# Fitting a helical minibinder to an IS110 family transposase

This site on an IS110 family transposase from Escherichia mixes two kinds of chemistry. Aromatic and aliphatic side chains lie on its helices, closely bordered by charged groups and exposed loop backbone. A binder has to cover the greasy surface without burying polar groups that lack a partner. All structures and binding effects here come from computation, and none has been measured.

Target sequence: MSDSVTVGIDVSKLTLDVHVSPAQLRQTLSNSDAGFAELKTLLSMQQVSLVLLESTGGDEDAVVCFLQSLGYDVSVINPRQARDFARSMGRLAKTDRIDAELLAQRASVIDSRPDRTRFVKKLPMTDVVNWPAWSPVAVRL

Starting binder, 63 residues: NDEEAEEELEKIIELANRIYRRYRRLSRKYSDNPKELRRIRRIFRFIWRNLKARYESVEARLQ

Computed backbone of the complex, before any changes:
């Protein structure tokens, strides 16, 4: 009986490498609107409790926004934190980047903690945008 | 109930503001790269359409 899953996403400029744990589902999607549509479908089939990404110099910004817009809890860690976790798990990763499977494992560890909410990326306070009128570039008003 | 719907609308508005600021930062970062700007615009248009649909669905429950 597996009620929920955690997700790790390894983001690059062009791709999203997605790993769903414990189900061990793996997909490589484009870092684009088409890939985001596929990601939405993939995650809608699961009860996702936490998504973890590594920060990659801004390439993750759009997909983090997207996941939050769908209502998912998202955690973003920096490369040093990802590398520290890999070493604590006995992984011999020699690269600067950590794979999506390891990120999904870290998400599972975080998700099991009583203080998990400390790791969920919070929405900043901001000025209210009038939804119907604000986006002349992206959508006709 | 109505209170739950109103709280969700507030969260969606907060998300919309965050998404708008990120879109503007990325547009400025890539202001001299037309190919990247088109990619970013397409992505954020998709995000906006999904968030707008969610907002309208929740708003309709208050009617």
């Amino acid at each position: 009986m597996s009620d929920s899953v955690t997700v790790g996403i390894d983001v690059s400029k062009l791709t999203l490498d997605v790993h769903v744990s414990p189900a061990q589902l793996r997909q490589t999607l484009s870092n684009s609107d088409a890939g985001f549509a596929e990601l939405k479908t993939l995650l809608s089939m699961q009860q996702v409790s936490l998504v973890l990404l590594e920060s990659t110099g801004g390439d993750e910004d759009a997909v983090v926004c997207f996941l939050q817009s769908l209502g998912y809890d998202v955690s973003v860690i920096n490369p040093r934190q990802a590398r520290d976790f890999a070493r604590s798990m006995g992984r011999l990763a020699k690269t600067d980047r950590i794979d999506a499977e390891l990120l999904a494992q870290r998400a599972s560890v975080i998700d099991s903690r009583p203080d998990r909410t400390r790791f969920v990326k919070k929405l900043p306070m901001t000025d209210v945008v009038n939804w119907p009128a604000w986006s002349p570039v992206a959508v006709r008003l | 109930n109505d209170e739950e719907a109103e709280e969700e609308l507030e969260k969606i508005i907060e998300l919309a503001n965050r998404i708008y600021r990120r879109y503007r930062r990325l547009s400025r970062k890539y202001s001299d790269n037309p190919k990247e700007l088109r990619r970013i615009r397409r992505i954020f248009r998709f995000i906006w359409r999904n968030l707008k649909a969610r907002y309208e669905s929740v708003e309709a429950r208050l009617q």

The binder meets the target with two helices. Each trial mutates the working design, the best so far, and is judged against it. Mutations always refer to the binder.

## Trial 1

Arg45Tyr/Arg54Leu. Predicted outcome: a large loss of affinity. On helix 2, Arg45 only grazes target Ala138, while Arg54 hydrogen-bonds to the backbone of target Ser69. The variant has no reliable docked position. Leucine cannot supply that hydrogen bond, a plausible cause, but the two mutations are not separated. Both arginines stay.

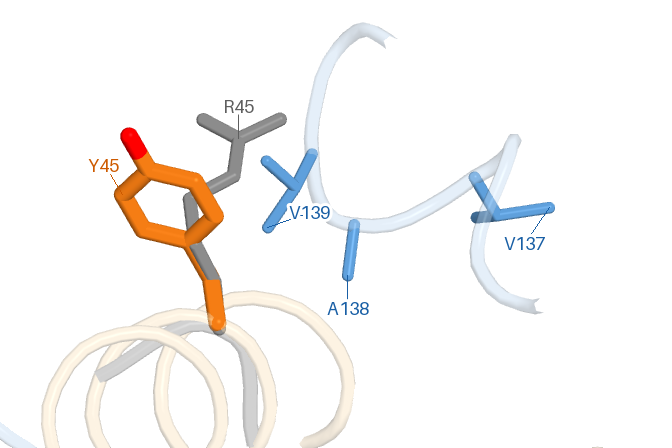
Arg45Tyr overlaid on the earlier pose near target Val137, Ala138 and Val139, with the old side chain gray, the new one orange and target residues blue. Throughout, dashed lines are the polar contacts of just the one model drawn; the text follows the consensus of the predictions, so the two can differ.

## Trial 2

Note on Arg49Ser/Asn50Ser: predicted binding stays put. Position 49 on helix 2 has no lasting contact with either side chain. Asn50 hydrogen-bonds to target Lys40, whereas the shorter serine just brushes target Ser69 and Leu70. The lost bond may be dispensable, or offset by a new salt bridge from binder Arg42 to target Asp33. The pair is not kept.

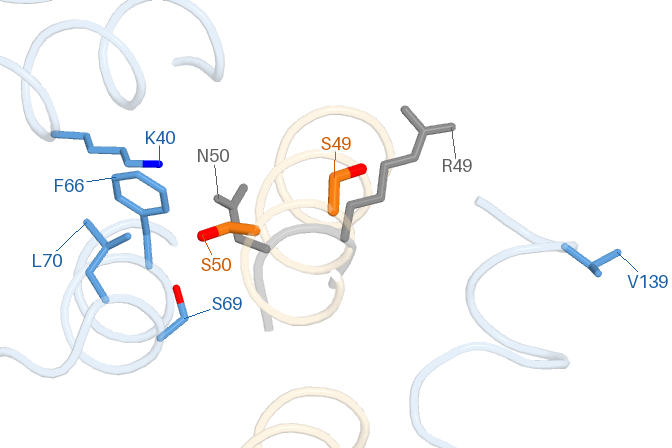
Arg49Ser and Asn50Ser with target Lys40, Phe66, Ser69, Leu70 and Val139.

## Trial 3

In this model, Glu14Arg/Ile43Gln appears to leave the binder far better at binding the target. On helix 1, Glu14 skims target Met125 and Thr126, and arginine finds no steady partner. On helix 2, Ile43 packs against target Ser32 and Phe36. Glutamine retains that packing, reaches target Ala62, and hydrogen-bonds to both the backbone and side chain of target Asn31.

An amide suits this border between a polar loop and a hydrophobic helix face, so Gln43 is the likelier contributor, although the pose shifts and neither mutation is tested alone. Both enter the working design.

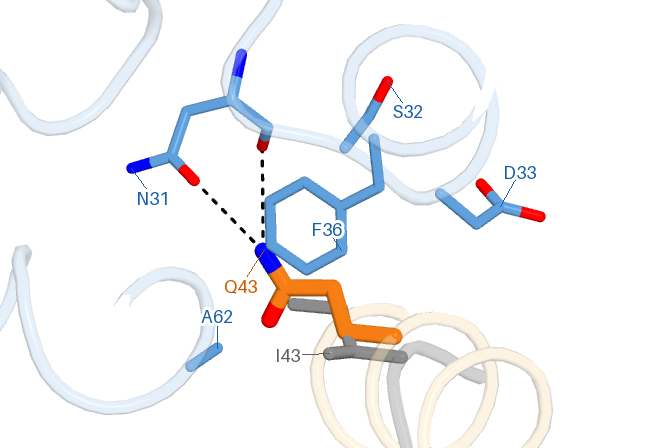
Ile43Gln with target Asn31, Ser32, Asp33, Phe36 and Ala62.

## Trial 4

Quick pass on Glu6Tyr: it seems binding-neutral in the model. Neither residue at this early position in helix 1 holds on to the target, so the ring has nothing to cover. The pose shifts and binder Lys52 meets target Trp134, with no net benefit. Glu6 stays.

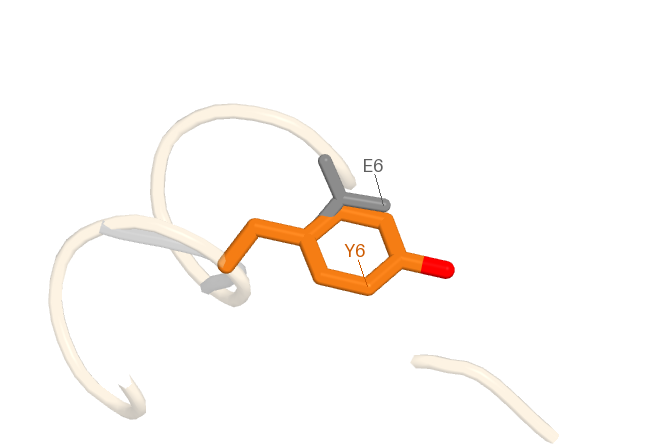
Glu6Tyr, with no target residue near enough to draw.

## Trial 5

Carrying Glu6Met, the modelled complex appears as stable as that of the working design. Methionine, like the glutamate it replaces, makes no sustained contact. Acidic, aromatic and flexible nonpolar residues all fare alike here, as expected outside an interface. The mutation is dropped.

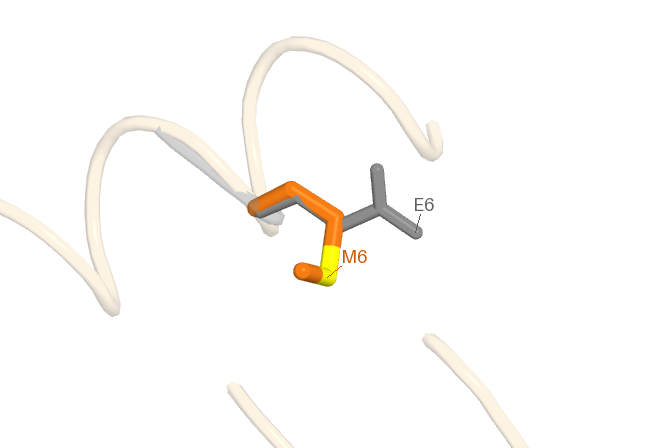
Glu6Met, again with no target residue within drawing range.

## Trial 6

The predicted effect of Leu15His/Arg42Lys on binding, judged against the working design, is a reduction. His15 on helix 1 preserves leucine's packing against target Gln68 and adds a hydrogen bond to its backbone. On helix 2, however, Lys42 loses the packing and salt bridge that arginine makes with target Asp33. As the pose shifts, binder Gln43 trades its bonds to target Asn31 for one to Asp33.

Lysine has the same charge but lacks arginine's reach and broad bonding group, which may matter here. Either mutation could be responsible, and neither is kept.

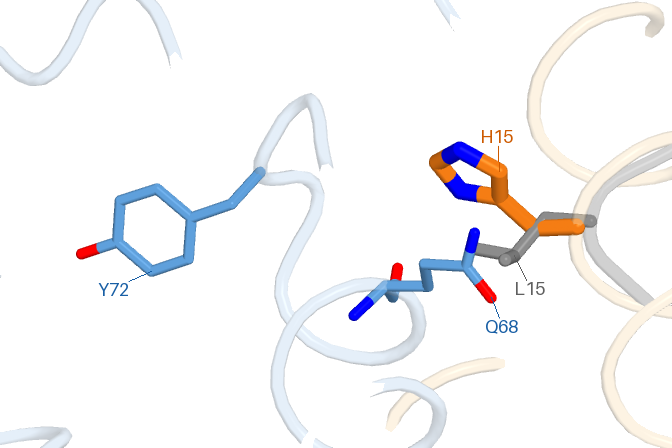
Leu15His near target Gln68 and Tyr72, with the old binder overlaid on the new pose.

## Trial 7

Leu62Met. Predicted outcome: no change in affinity. This position at the end of helix 2 has no stable target contact before or after. In a shifted pose, binder Ile13 exchanges target Leu141 for Val128, apparently an even trade of nonpolar partners. Leu62 remains.

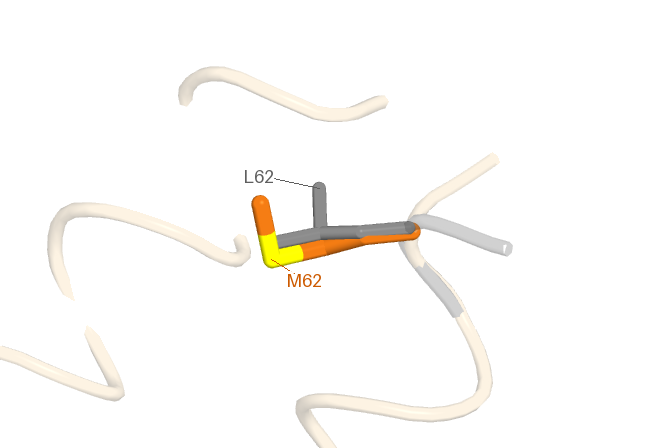
Leu62Met, with no target residue close enough to show.

## Trial 8

Note on Leu15Phe/Glu36Ile: predicted binding goes down sharply. Phe15 extends leucine's contact with target Gln68 to target Cys65, Ser69 and Leu123. On helix 2, Ile36 gives up glutamate's salt bridge to target Lys13 and scarcely reaches it. The pose moves, and binder Ile47 loses target Ala62.

The ring may wedge the binder out of place, the missing charge pair may be costly, or both. Touching more residues evidently does not guarantee a better fit. The pair is discarded.

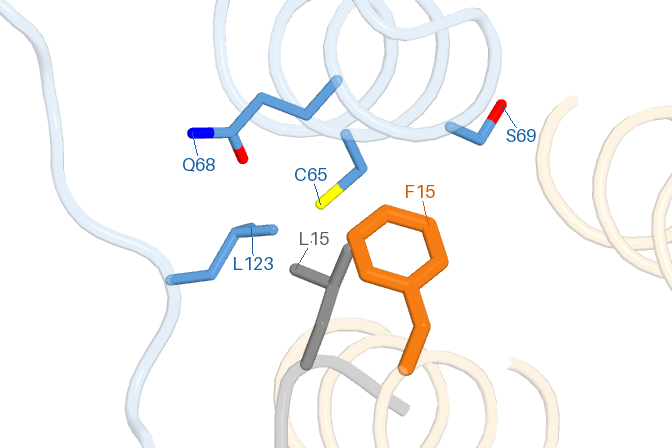
Leu15Phe with target Cys65, Gln68, Ser69 and Leu123.

## Trial 9

In this model, Trp48Arg appears to leave the binder better at binding the target. Both side chains pack against target Trp134 from helix 2, and with arginine, binder Ala16 and Leu51 also reach that ring. Arginine can lay its chain and flat, charged tip along an aromatic face. Being more flexible than tryptophan, it may also let its neighbors settle closer. Arg48 joins the working design.

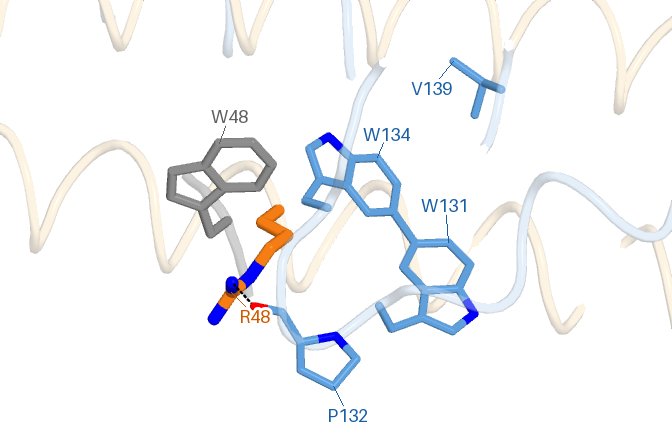
Trp48Arg with target Trp131, Pro132, Trp134 and Val139.

## Trial 10

Quick pass on Tyr20Leu: it seems neutral for predicted binding. Tyr20 on helix 1 lightly touches target Ala133, while leucine packs against target Leu141. The new hydrophobic pairing is chemically reasonable, but is perhaps too peripheral to count. Tyr20 stays.

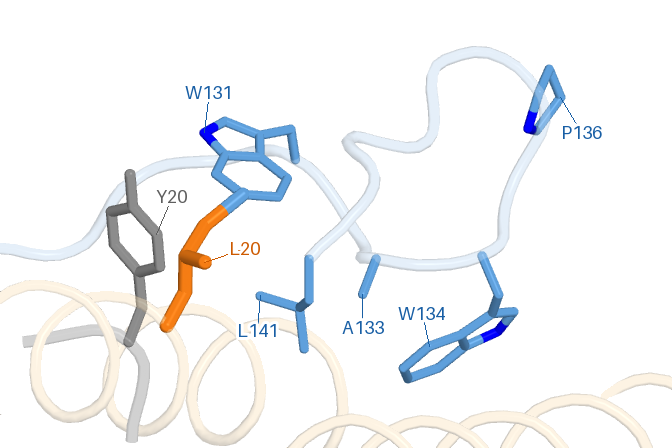
Tyr20Leu with target Trp131, Ala133, Trp134, Pro136 and Leu141.

## Trial 11

Carrying Phe44Met, the modelled complex appears far less stable than that of the working design. Phe44 on helix 2 rests on target Ala62 and Cys65, and with methionine no dependable pose emerges. Those small target side chains probably leave a shallow surface that a broad, rigid ring covers better than a flexible chain. Hydrophobicity alone seems insufficient, and Phe44 is retained.

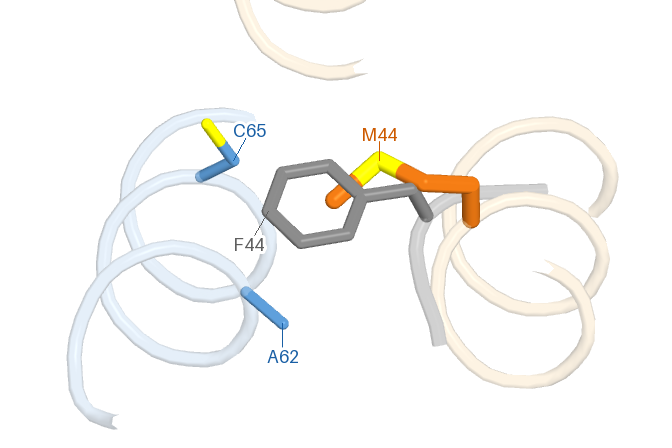
Phe44Met with target Ala62 and Cys65.

## Trial 12

The predicted effect of Lys52Glu on binding is neutral. Lys52 on helix 2 grazes target Trp134, and glutamate instead lies against target Val137. In the shifted pose, binder Ile19 and Tyr20 replace Ala16 and Leu51 on target Trp134. Neither charge forms a salt bridge, which may be why the reversal matters little. It is not adopted.

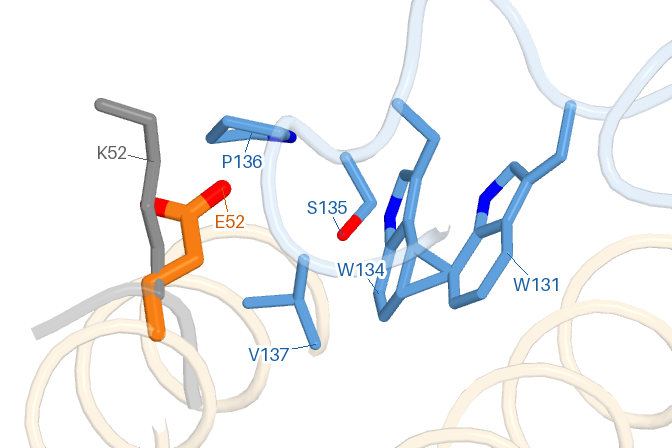
Lys52Glu with target Trp131, Trp134, Ser135, Pro136 and Val137.

## Trial 13

Leu15Phe/Arg22Lys. Predicted outcome: a large loss of affinity. Phe15 again spreads beyond target Gln68 onto Cys65 and Ser69. Further along helix 1, Lys22 preserves arginine's salt bridge to target Asp61 and its packing on target Cys65. The pose shifts, and binder Ala16 and Leu51 leave target Trp134.

With the charge pair intact and Phe15 shared with trial 8, excess bulk at position 15 is the leading suspect, though it is never tested alone. Neither mutation is kept.

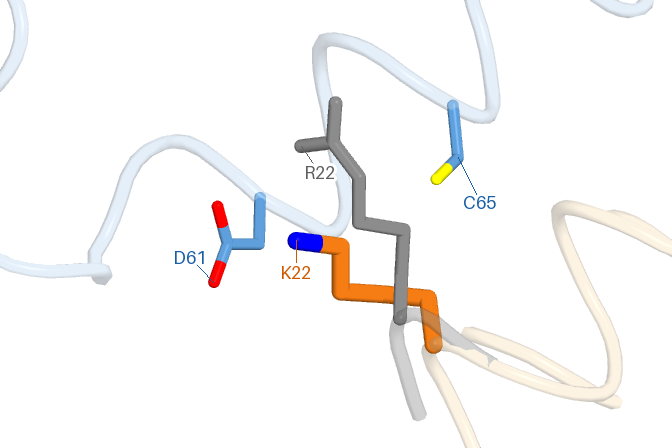
Arg22Lys with target Asp61 and Cys65.

## Trial 14

Note on Glu10Gly/Leu26Gln: predicted binding goes down. Both positions are on helix 1. Glycine removes the packing of Glu10 against target Leu123, while Gln26 turns leucine's faint contact with target Asp61 into a hydrogen bond. The pose also moves. Glycine tends to weaken helices, and that cost, with the lost packing, may outweigh the new bond. The working design is unchanged.

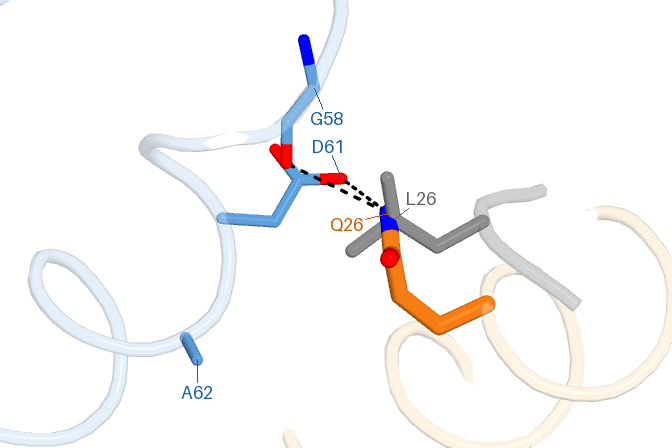
Leu26Gln with target Gly58, Asp61 and Ala62.

## Trial 15

In this model, Lys52Phe appears to leave the binder no better or worse at binding the target. Where lysine hardly reaches target Trp134, the ring packs against both it and target Val137. The pose shifts, however, and binder Arg22 loses its salt bridge to target Asp61, possibly cancelling any benefit. Lys52 stays.

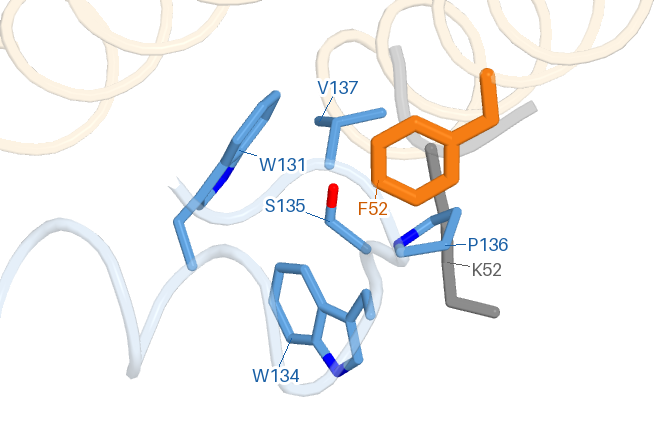
Lys52Phe with target Trp131, Trp134, Ser135, Pro136 and Val137.

## Trial 16

Quick pass on Lys52Leu: it seems binding-neutral in the prediction. Leucine firms up lysine's slight contact with target Trp134, and a shifted pose pairs binder Glu59 with target Arg140. Since basic, acidic, aromatic and aliphatic residues all perform similarly, position 52 probably contributes little. The mutation is set aside.

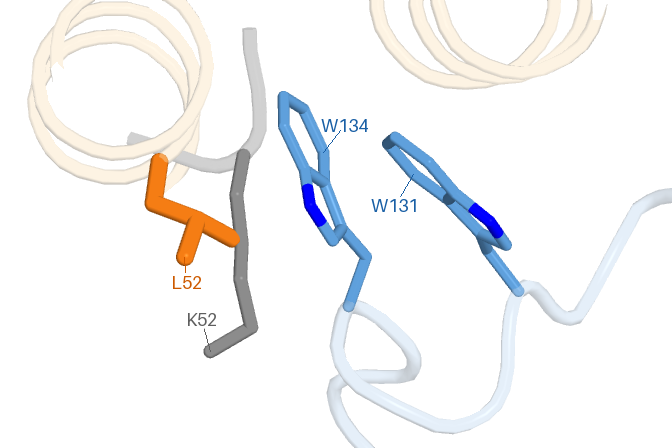
Lys52Leu with target Trp131 and Trp134.

## Trial 17

Carrying Ile47Arg, the modelled complex appears much less stable than that of the working design. Ile47 on helix 2 sits among target Phe36, Ala62, Cys65 and Phe66, at the hydrophobic center of the site. The arginine variant cannot be placed with confidence. A long, charged side chain would probably crowd this patch and be stripped of water without gaining a partner. Ile47 remains.

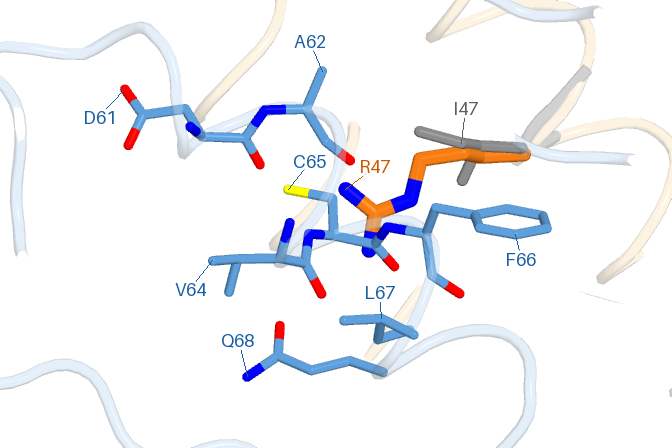
Ile47Arg overlaid on the earlier pose, with target residues including Asp61, Ala62, Cys65 and Phe66.

## Trial 18

The predicted effect of Glu7Lys/Lys29Arg on binding is neutral. Position 7 on helix 1 stays clear of the target with either charge. At the other end of that helix, Arg29 hydrogen-bonds to the backbone of target Gly57, which lysine only brushes. Such a bond at the rim probably competes with water and earns little. The pair is not carried forward.

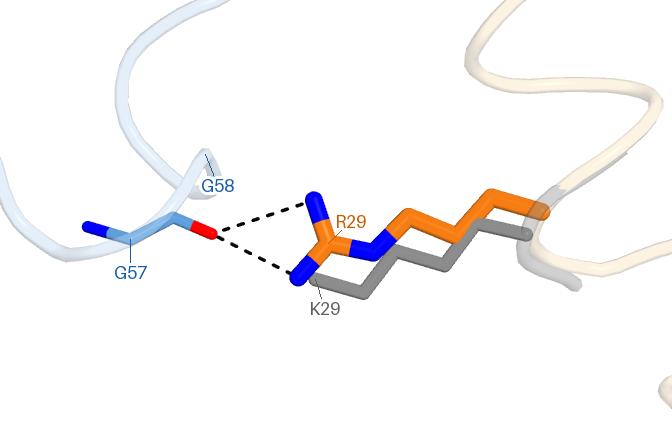
Lys29Arg with target Gly57 and Gly58.

## Trial 19

Phe46Leu. Predicted outcome: a gain of affinity. Phe46 on helix 2 lies across target Asp33, Phe36, Ala37 and Phe66, and leucine keeps only Asp33 and Phe66. The pose shifts, bringing binder Ile13, Asn17 and Asn50 against target Met125, Leu123 and Ser69, respectively, while some other packing is lost. The smaller side chain may allow both helices to seat better. Leu46 is kept.

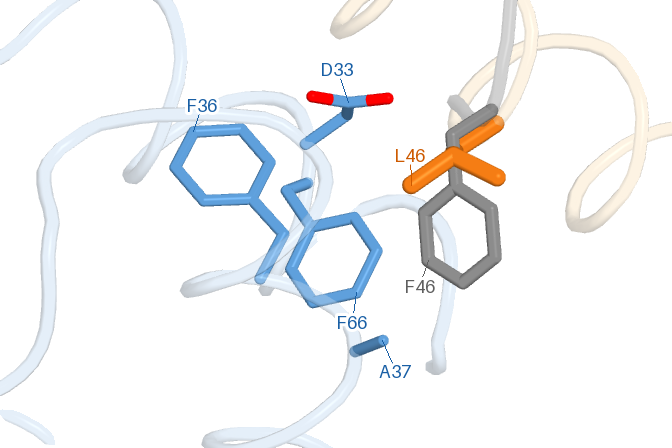
Phe46Leu with target Asp33, Phe36, Ala37 and Phe66.

## What this target wants from a binder

The best design carries Glu14Arg/Ile43Gln/Phe46Leu/Trp48Arg. Its interface is modelled with confidence, and it is predicted to bind far better than the starting binder.

Final sequence: NDEEAEEELEKIIRLANRIYRRYRRLSRKYSDNPKELRRIRRQFRLIRRNLKARYESVEARLQ

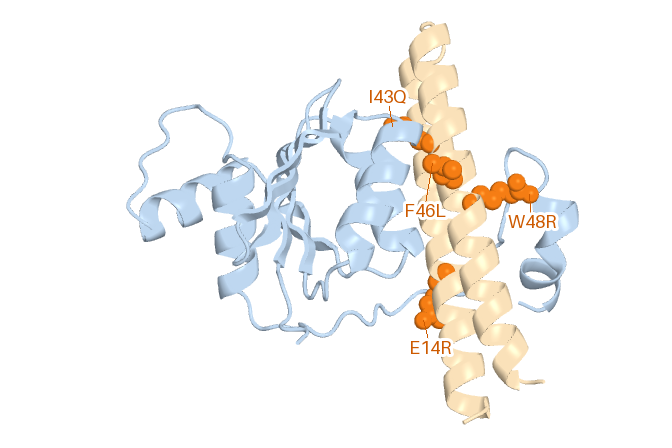
The final complex, with the target pale blue, the binder pale orange and the side chains that differ from the start shown as orange spheres.

The predictions favor a closely fitted hydrophobic center on helix 2. That means an aromatic ring at binder position 44 over target Ala62 and Cys65, isoleucine at 47 against target Cys65 and Phe66, and leucine rather than phenylalanine at 46. Beside the target's tryptophans they favor arginine at 48, which rests on Trp131 in the final pose.

Around this center, they favor polar side chains with specific partners. Binder Gln43 bonds to target Asn31, Arg22 pairs with target Asp61, Arg42 lies against target Asp33, and Arg54 bonds to target backbone, finally at Gln68. The evidence for these is less direct, since each position was changed only alongside another. The same holds for Arg14, which ends up against target Val120, and for keeping leucine at 15.

The models argue against charge at 47 and methionine at 44 and, more tentatively, against a ring at 15 or glycine within helix 1. The substitutions tried at 6, 20, 52 and 62 make little predicted difference. Overall, the predictions favor side chains sized to the central patch and polar groups matched to its border, with little reward for extra contacts at the rim.